# A minibinder against a bacterial PIN domain

An arginine on one helix of the target offers a binder several things at once: a positive charge, a long aliphatic stem and a backbone open to hydrogen bonding. The target is a bacterial PIN domain-containing protein, and its partner here is a helical minibinder of 94 residues. Nothing was tested at the bench: all structures and effects on binding are model predictions.

Target sequence: MIAVDTNIIVRLLTNDDVSQARRAAEIIRNNEVFVTKTVLLETEWVLRYAYRIDRNTLADSVKRFLSLSNVHAEDPGSVTKAISWHESGLDFADALHLASANRAEKFVTFDRDMVKKSKEITDRYIPEVVEA

Starting binder: SRDDELALFRFEQALIALAQNPDLDAEAVFESLEEDLLDPAVARAFGDGGEPSLENAEGLSPLQRRKVEALLENPEFREQVREFMARRAERERQ

In silico complex, binder last:
């Protein structure tokens, strides 16, 4: 099993360097691949802000990548929830933080928008998001 | 199979990337996917120059069907794909 960095995933999703995309694809094909939550977080940020990919296209692309049978996310239950909550309107970083806080009763933040958006999600397993 | 899953993923992501990034070199991307684009089942879906269609999808594997669906969802690249396939077929005759 190997781990891959953000740029491996970015090349696969963007094809902005076809030589590196081919090489990245060869690495994925020949290995069991582990993807950390921190790499997923950085990948989303890079695609959103450097590549300006819209949130629905980005969510679909990440889901498709993680659906490959030899690609294994860290904490896959939390990652699946984070993607679902992001599709429902939560910022991805917030969704991943919140889903990873699975032992907490409450998630405390200064971000009023996060508090509001979290209440629009109907998942009974979401921690209560409260304003500090 | 793993090889089939990855090939479909790359095919779909390439079409999505081309739709999202106008600065991308479409010819270079298509060259990188050449073997997937030259899949005989995908070529048959274009038929004799008609629009690609799932109506002639008899005998396509689930993965081949998804490749045709991706082309249908990205109509702006259908002609470019057809032209690439035609140029590739011409090279093979020579």
């Amino acid at each position: 099993m190997i781990a891959v960095d953000t740029n491996i995933i970015v090349r696969l999703l963007t094809n902005d360097d076809v030589s590196q995309a081919r090489r990245a694809a060869e690495i994925i094909r020949n290995n069991e691949v582990f993807v950390t939550k921190t790499v997923l977080l950085e990948t989303e940020w890079v695609l959103r802000y450097a590549y300006r990919i819209d949130r629905n296209t980005l969510a679909d692309s990440v889901k498709r990548f993680l659906s490959l049978s030899n690609v294994h996310a860290e904490d896959p239950g939390s990652v699946t929830k984070a993607i679902s909550w992001h599709e429902s309107g939560l910022d991805f970083a917030d969704a991943l933080h919140l889903a990873s806080a699975n032992r907490a009763e409450k998630f405390v933040t200064f971000d009023r928008d996060m508090v509001k958006k979290s209440k629009e999600i109907t998942d009974r397993y979401i921690p209560e998001v409260v304003e500090a | 199979s793993r090889d089939d899953e990855l090939a479909l993923f790359r095919f779909e992501q390439a079409l999505i990337a081309l739709a999202q990034n106008p600065d991308l070199d479409a010819e270079a991307v298509f060259e990188s996917l050449e073997e997937d684009l030259l899949d005989p089942a995908v070529a048959r879906a274009f038929g004799d120059g008609g629009e690609p269609s799932l109506e002639n999808a008899e005998g396509l594997s689930p993965l081949q069907r998804r490749k045709v669906e991706a082309l249908l969802e990205n109509p702006e690249f259908r002609e470019q794909v057809r032209e690439f396939m035609a140029r590739r077929a011409e090279r093979e005759r020579q």

The binder's first helix supplies most of the initial interface, running from that arginine, target R29, across a hydrophobic patch around target L13, F65 and L68. Each trial mutates the baseline, the best design so far. Target residues are always marked as such, and all others belong to the binder.

## 1. F9M/R10K/L24F

F9 rests on target L13, R64, F65 and L68, R10 on target A25, and L24 on target D16. The triple mutant is predicted to be severely damaging, and no reliable binding mode emerges. Losing the aromatic ring from the hydrophobic patch is a plausible cause, though the mutations cannot be judged separately.

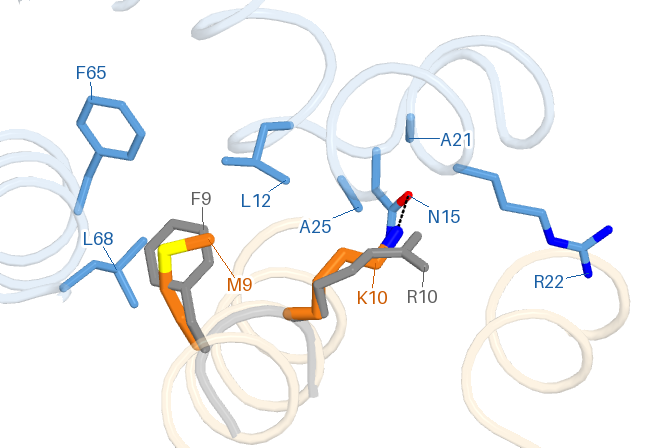
F9M and R10K near target L12, A25, F65 and L68, with old side chains gray, new ones orange and target residues blue. These views use one predicted model apiece and draw its polar contacts as dashes; a bond that most other predictions lack is treated as absent in the text.

## 2. E5A/Q13R/A17G

E5 hydrogen-bonds to target S69, including its backbone. Q13 lies against target L13 and hydrogen-bonds to target S61, while A17 touches target T14. This variant greatly underperforms in silico and cannot be placed with confidence. Each mutation is suspect: alanine cannot make glutamate's side-chain bonds, arginine brings positive charge near target R64, and glycine tends to loosen helices.

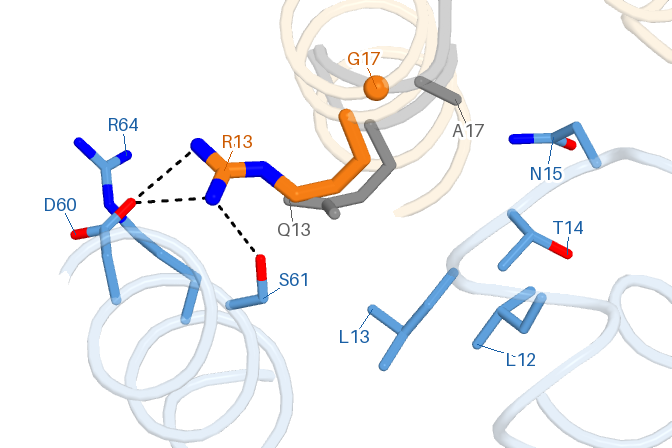
Q13R and A17G with target L13, T14, S61 and R64.

## 3. R2S/D3L/Q13W

R2 bonds to the backbone of target R29, pairs with target E32 and contacts target N70. D3 leans on target R29, and Q13 on target L13 and S61. The modelled interface deteriorates. W13 keeps the hydrogen bond and reaches further, to target L47, I53 and L58, and L3 still meets target R29, but S2 only grazes target S69 and N70. The added hydrophobic contact may not repay the loss of R2's polar bonds.

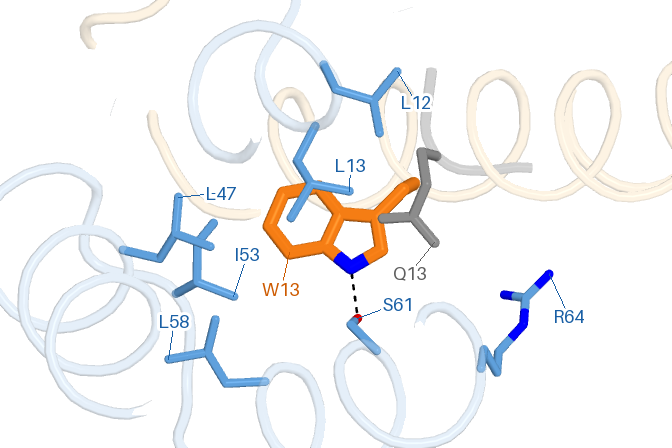
Q13W among target L13, L47, I53, L58 and S61.

## 4. Q20A

Q20, further along the first helix, lies against target T57. Shortening it is predicted to be neutral, and the baseline stays unchanged. A20 merely brushes target I53, which suggests that the glutamine contributes little.

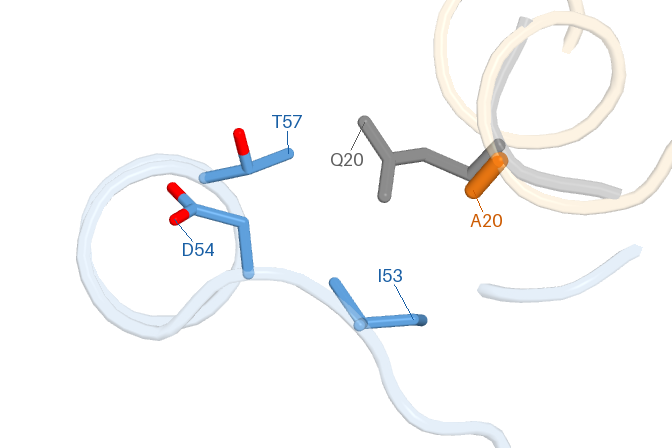
Q20A beside target I53, D54 and T57.

## 5. Q13I/L54P/R82K

Of these residues, only Q13 has steady contacts, with target L13 and S61. L54 is in a loop and R82 in the fifth helix. The combination is predicted to be strongly deleterious, leaving no credible complex. A β-branched side chain may fit poorly at position 13, or proline may distort the loop.

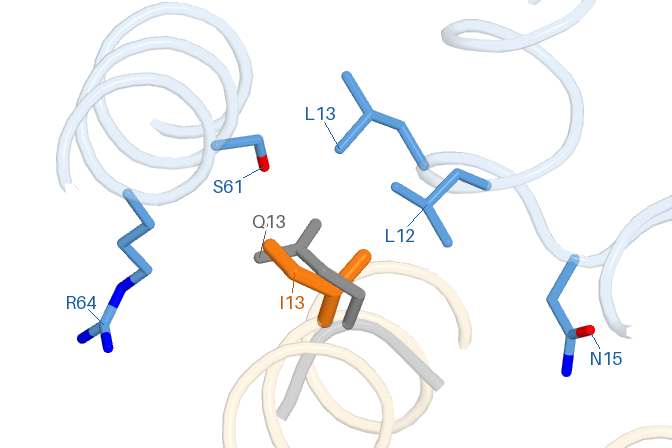
Q13I with target L12, L13, S61 and R64.

## 6. L6I/Q13M/D39H

L6 contacts target A25 and R29, Q13 contacts target L13 and S61, and the loop residue D39 has no regular partner. The variant outperforms the starting design in silico by a wide margin, and all three mutations enter the baseline.

I6 now sits against target I28 and R29. M13 gives up the hydrogen bond but spans target L13, S61 and R64, while H39 makes no lasting contact. Elsewhere, F9 gains target L12, R10 gains target A21, and D36 forms a salt bridge with target R29, although L24 loses its packing against target D16. Flexible, nonpolar methionine may help the helix settle, but no mutation can take the credit alone.

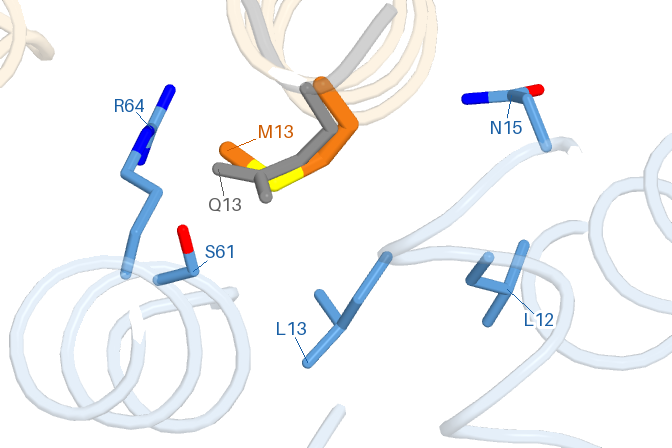
Q13M near target L13, S61 and R64.

## 7. R2L/E5K/D36N

R2 engages target R29, E32 and N70, E5 bonds to target S69, and D36 pairs with target R29. Replacing them together is predicted to diminish binding sharply, and the model finds no convincing arrangement. Two charges vanish and another is reversed, probably dismantling the polar network around the start of the first helix.

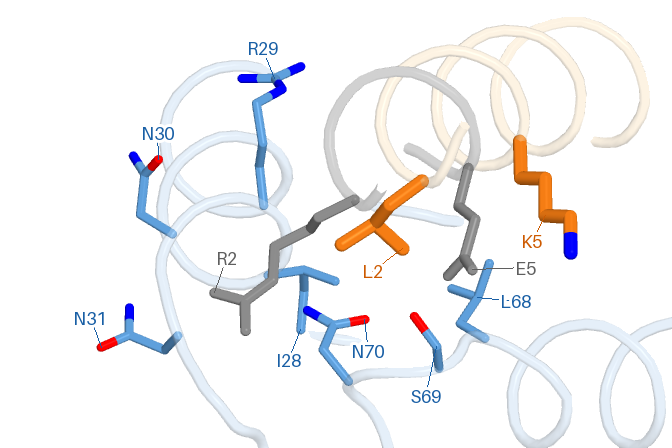
R2L and E5K with target R29, N31, S69 and N70.

## 8. P52V

P52 lies in a loop and has no persistent contact with the target. Valine here is predicted to be advantageous and joins the baseline. V52 also stays off the target, and M13 loses its contact with target S61. The contacts do not explain the gain, which could arise from a change in loop conformation.

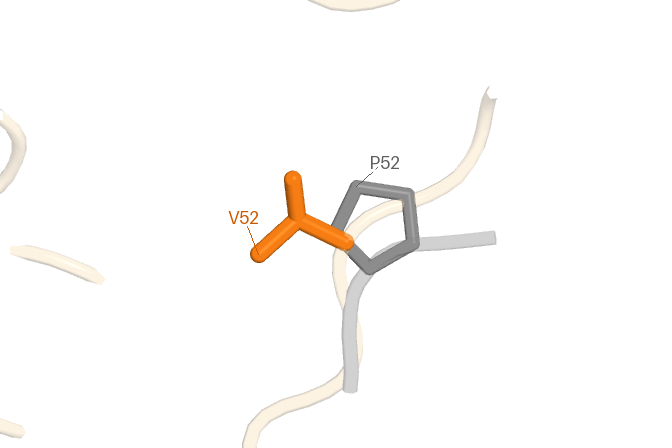
P52V, with no target residue close enough to be drawn.

## 9. R10Y

In this baseline, R10 hydrogen-bonds to target N15 and lies across target A21 and A25. With tyrosine, the modelled interface deteriorates badly. Y10 covers target A21, R22 and A25 but lacks the hydrogen bond. R2 also loses its bond to the backbone of target R29, and M13 and E34 lose packing against target R64 and R22, respectively. The rigid ring seems to disturb the seating of the helix.

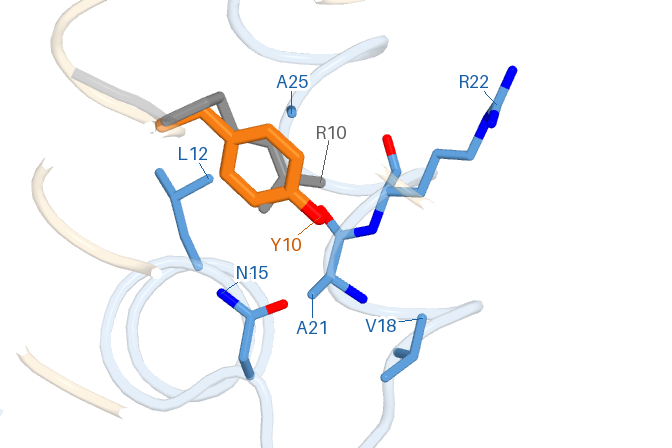
R10Y near target N15, A21, R22 and A25.

## 10. L8Y

L8, on the first helix, only skims target R64. Tyrosine in its place is predicted to be highly damaging. Y8 finds no steady partner, while V29, S32 and E34 lose packing against target N15, V18 and R22, respectively. The larger side chain may shift the second helix, so the harm would be indirect.

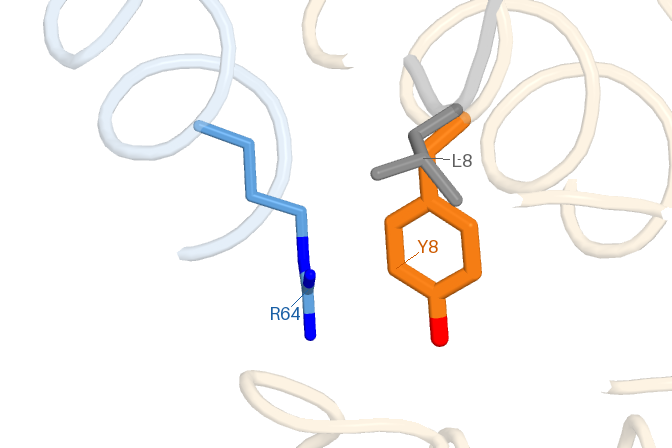
L8Y beside target R64.

## 11. R10F

Phenylalanine replaces the arginine that contacts target N15, A21 and A25. The mutant falls far short of the baseline in silico. F10 meets target L12 and A25 but cannot form the side-chain hydrogen bond. R2 loses its backbone bond to target R29, I6 leaves target I28, and M13 leaves target R64. As with tyrosine, a local hydrophobic contact appears to come at the expense of fit along the helix.

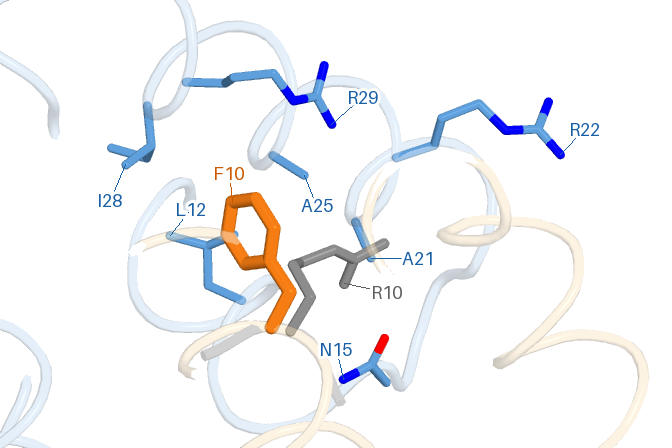
R10F with target L12, N15, A21 and A25.

## 12. L63F

L63, in the fourth helix, rests on target N56 and T57. Phenylalanine is predicted to be tolerated without clear benefit, so the baseline keeps leucine. F63 retains only target N56, and R10 loses target A21. These polar neighbours probably offer a larger hydrophobic group little extra burial.

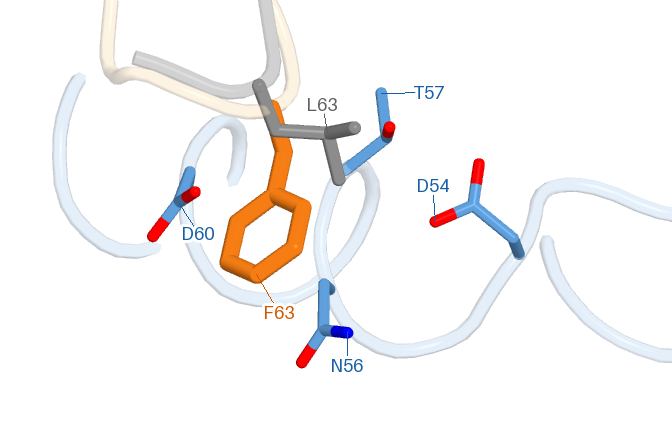
L63F near target N56, T57 and D60.

## 13. A7V/E34G/Q64N

A7 is in marginal contact with target R29, and E34 forms a salt bridge with target R22. Q64 lies against target D60 and hydrogen-bonds to target S61. Together, the mutations are predicted to be very deleterious. V7 remains marginal, G34 loses the salt bridge, and the shorter N64 scarcely reaches target T57 and D60. Losing polar links on both flanks of the first helix is a likely cause, though their shares are unknown.

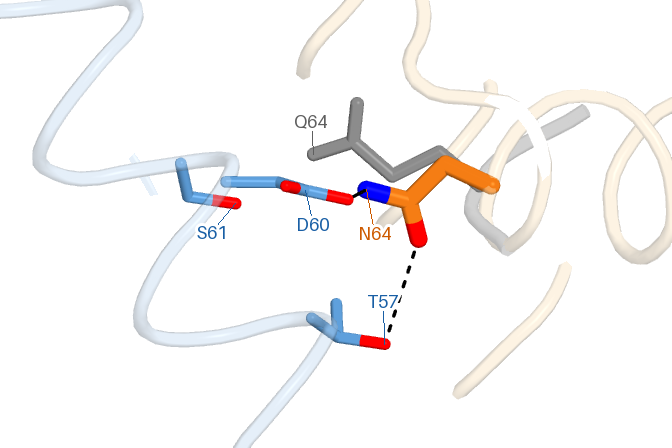
Q64N with target T57, D60 and S61.

## 14. E5K

This mutation, earlier part of a group, now alone replaces the glutamate bonded to target S69. It is predicted to diminish binding greatly. K5 makes only glancing contact with target R64 and L68, while R2 loses its hold on target R29 and I6 leaves target I28. Lysine cannot accept hydrogen bonds as a carboxylate does, and without them this end of the helix apparently slips.

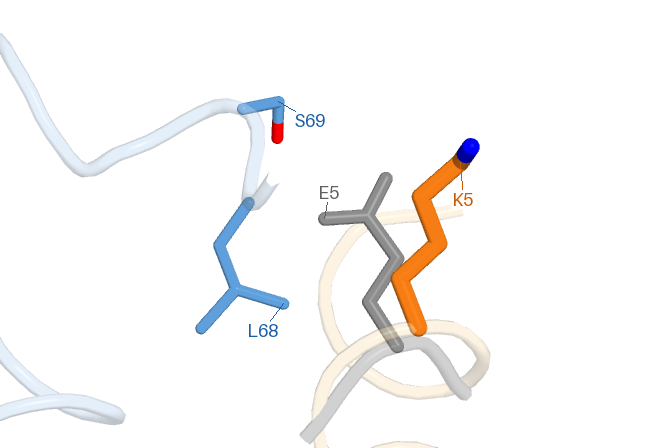
E5K beside target L68 and S69.

## 15. I6Q/R10L/L24Y

I6 contacts target I28 and R29, R10 contacts target N15, A21 and A25, and L24 hovers at the edge of target T14, N15 and D16. The variant underperforms heavily in silico, with no dependable placement on the target. A polar group at a hydrophobic contact and the removal of R10 could each contribute.

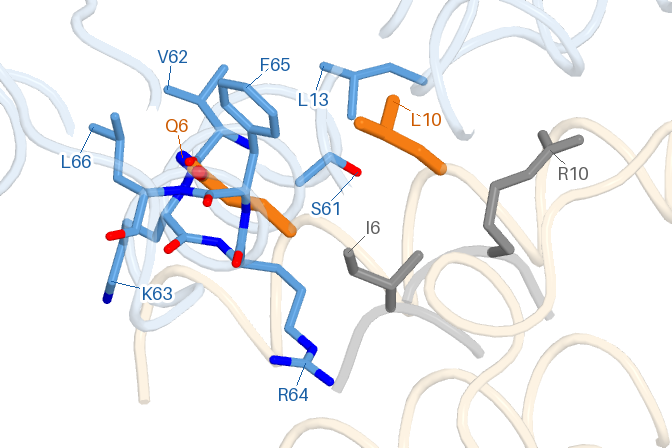
I6Q and R10L, with the variant laid onto the earlier design's pose and target L13, S61, R64 and F65 among the residues drawn.

## 16. R2E/M13I/S61I

R2 bonds to the backbone of target R29 and N31 and pairs with target E32. M13 lies on target L13 and R64, and the binder's S61 hydrogen-bonds to target D60. The predicted damage is severe, and the binding mode becomes uncertain. Glutamate at position 2 may repel target E32, and isoleucine cannot replace serine's hydroxyl. Isoleucine at position 13 again appears in a poor variant, but never in isolation.

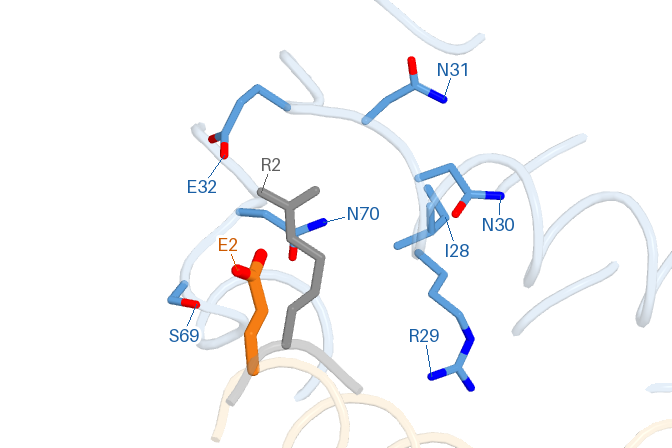
R2E near target R29, N31, E32 and N70.

## 17. A17L

The methyl group of A17 sits against target T14. Enlarging it makes the modelled interface deteriorate markedly. L17 keeps target T14 and adds target Y51, but R10, M13 and V29 lose their packing against target A21, R64 and N15, respectively. The extra bulk may act as a wedge that displaces the helix.

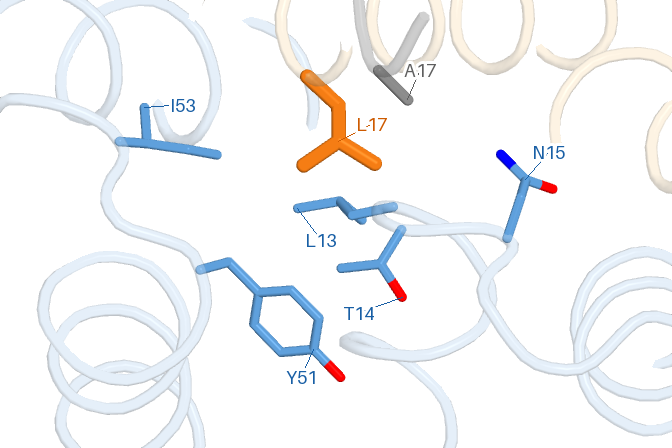
A17L with target T14, Y51 and I53.

## 18. R10H

Histidine takes the place of the arginine lying on target A21 and A25 and bonded to target N15. The change is predicted to be strongly deleterious. H10 preserves the hydrogen bond and contacts target L12 and A25, yet R2 and I6 lose packing against target R29 and I28, respectively. The hydrogen bond alone is therefore not enough. Arginine's length, flexibility or charge probably matters, since none of the rings tried can stand in for it.

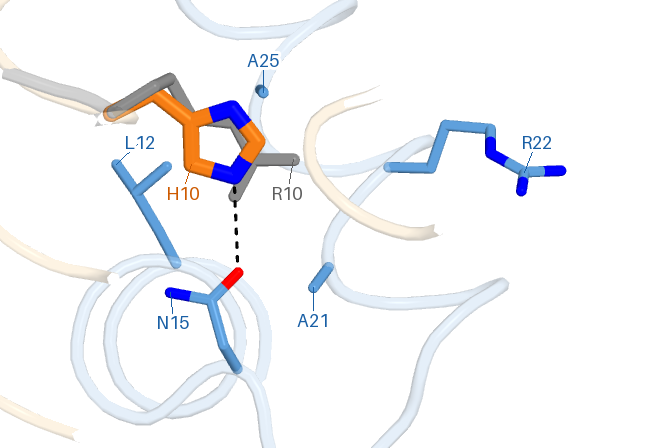
R10H near target L12, N15, A21 and A25.

## The resulting design

The best design is the one from trial 8, carrying L6I/Q13M/D39H/P52V. It far outperforms the starting binder in silico, and its interface is predicted with confidence.

Final binder: SRDDEIALFRFEMALIALAQNPDLDAEAVFESLEEDLLHPAVARAFGDGGEVSLENAEGLSPLQRRKVEALLENPEFREQVREFMARRAERERQ

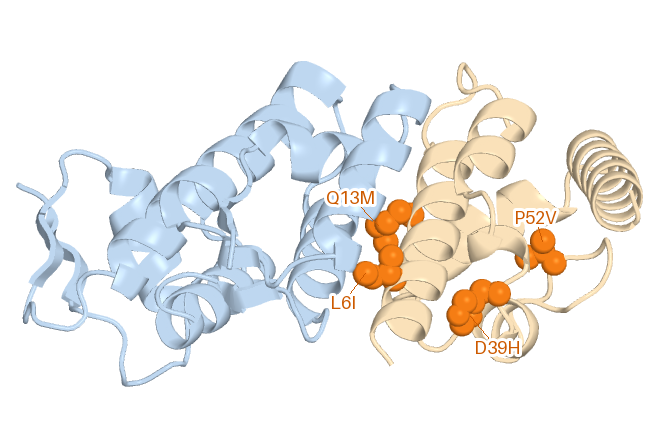
The final complex, with the target pale blue, the binder pale orange and side chains that differ from the start shown as orange spheres.

## What this target asks of a binder

The predictions favor a helix with a nonpolar centre held in place by polar contacts. F9 covers target L12, L13, F65 and L68, flanked by isoleucine at position 6 and methionine at position 13, although these three were only ever changed alongside other residues. Single mutations give firmer support for glutamate at position 5, facing target S69, arginine at position 10, reaching target N15, and a small residue at position 17, against target T14.

Around this core, the favored design matches the target's charges. D3 and D36 pair with target R29, E12 with target R64, E34 with target R22, R2 with target E32, and K67 with target D54. The binder's S61 and Q64 add hydrogen bonds to target D60 and S61, respectively. Positions 20 and 63 appear more forgiving, and valine is preferred to proline at position 52 despite making no steady contact.

The predictions argue against rings at position 10, lysine at position 5, added bulk at positions 8 and 17, and stripping several polar contacts at once. On this surface, a new local contact is worth little if the rest of the helix loses its fit.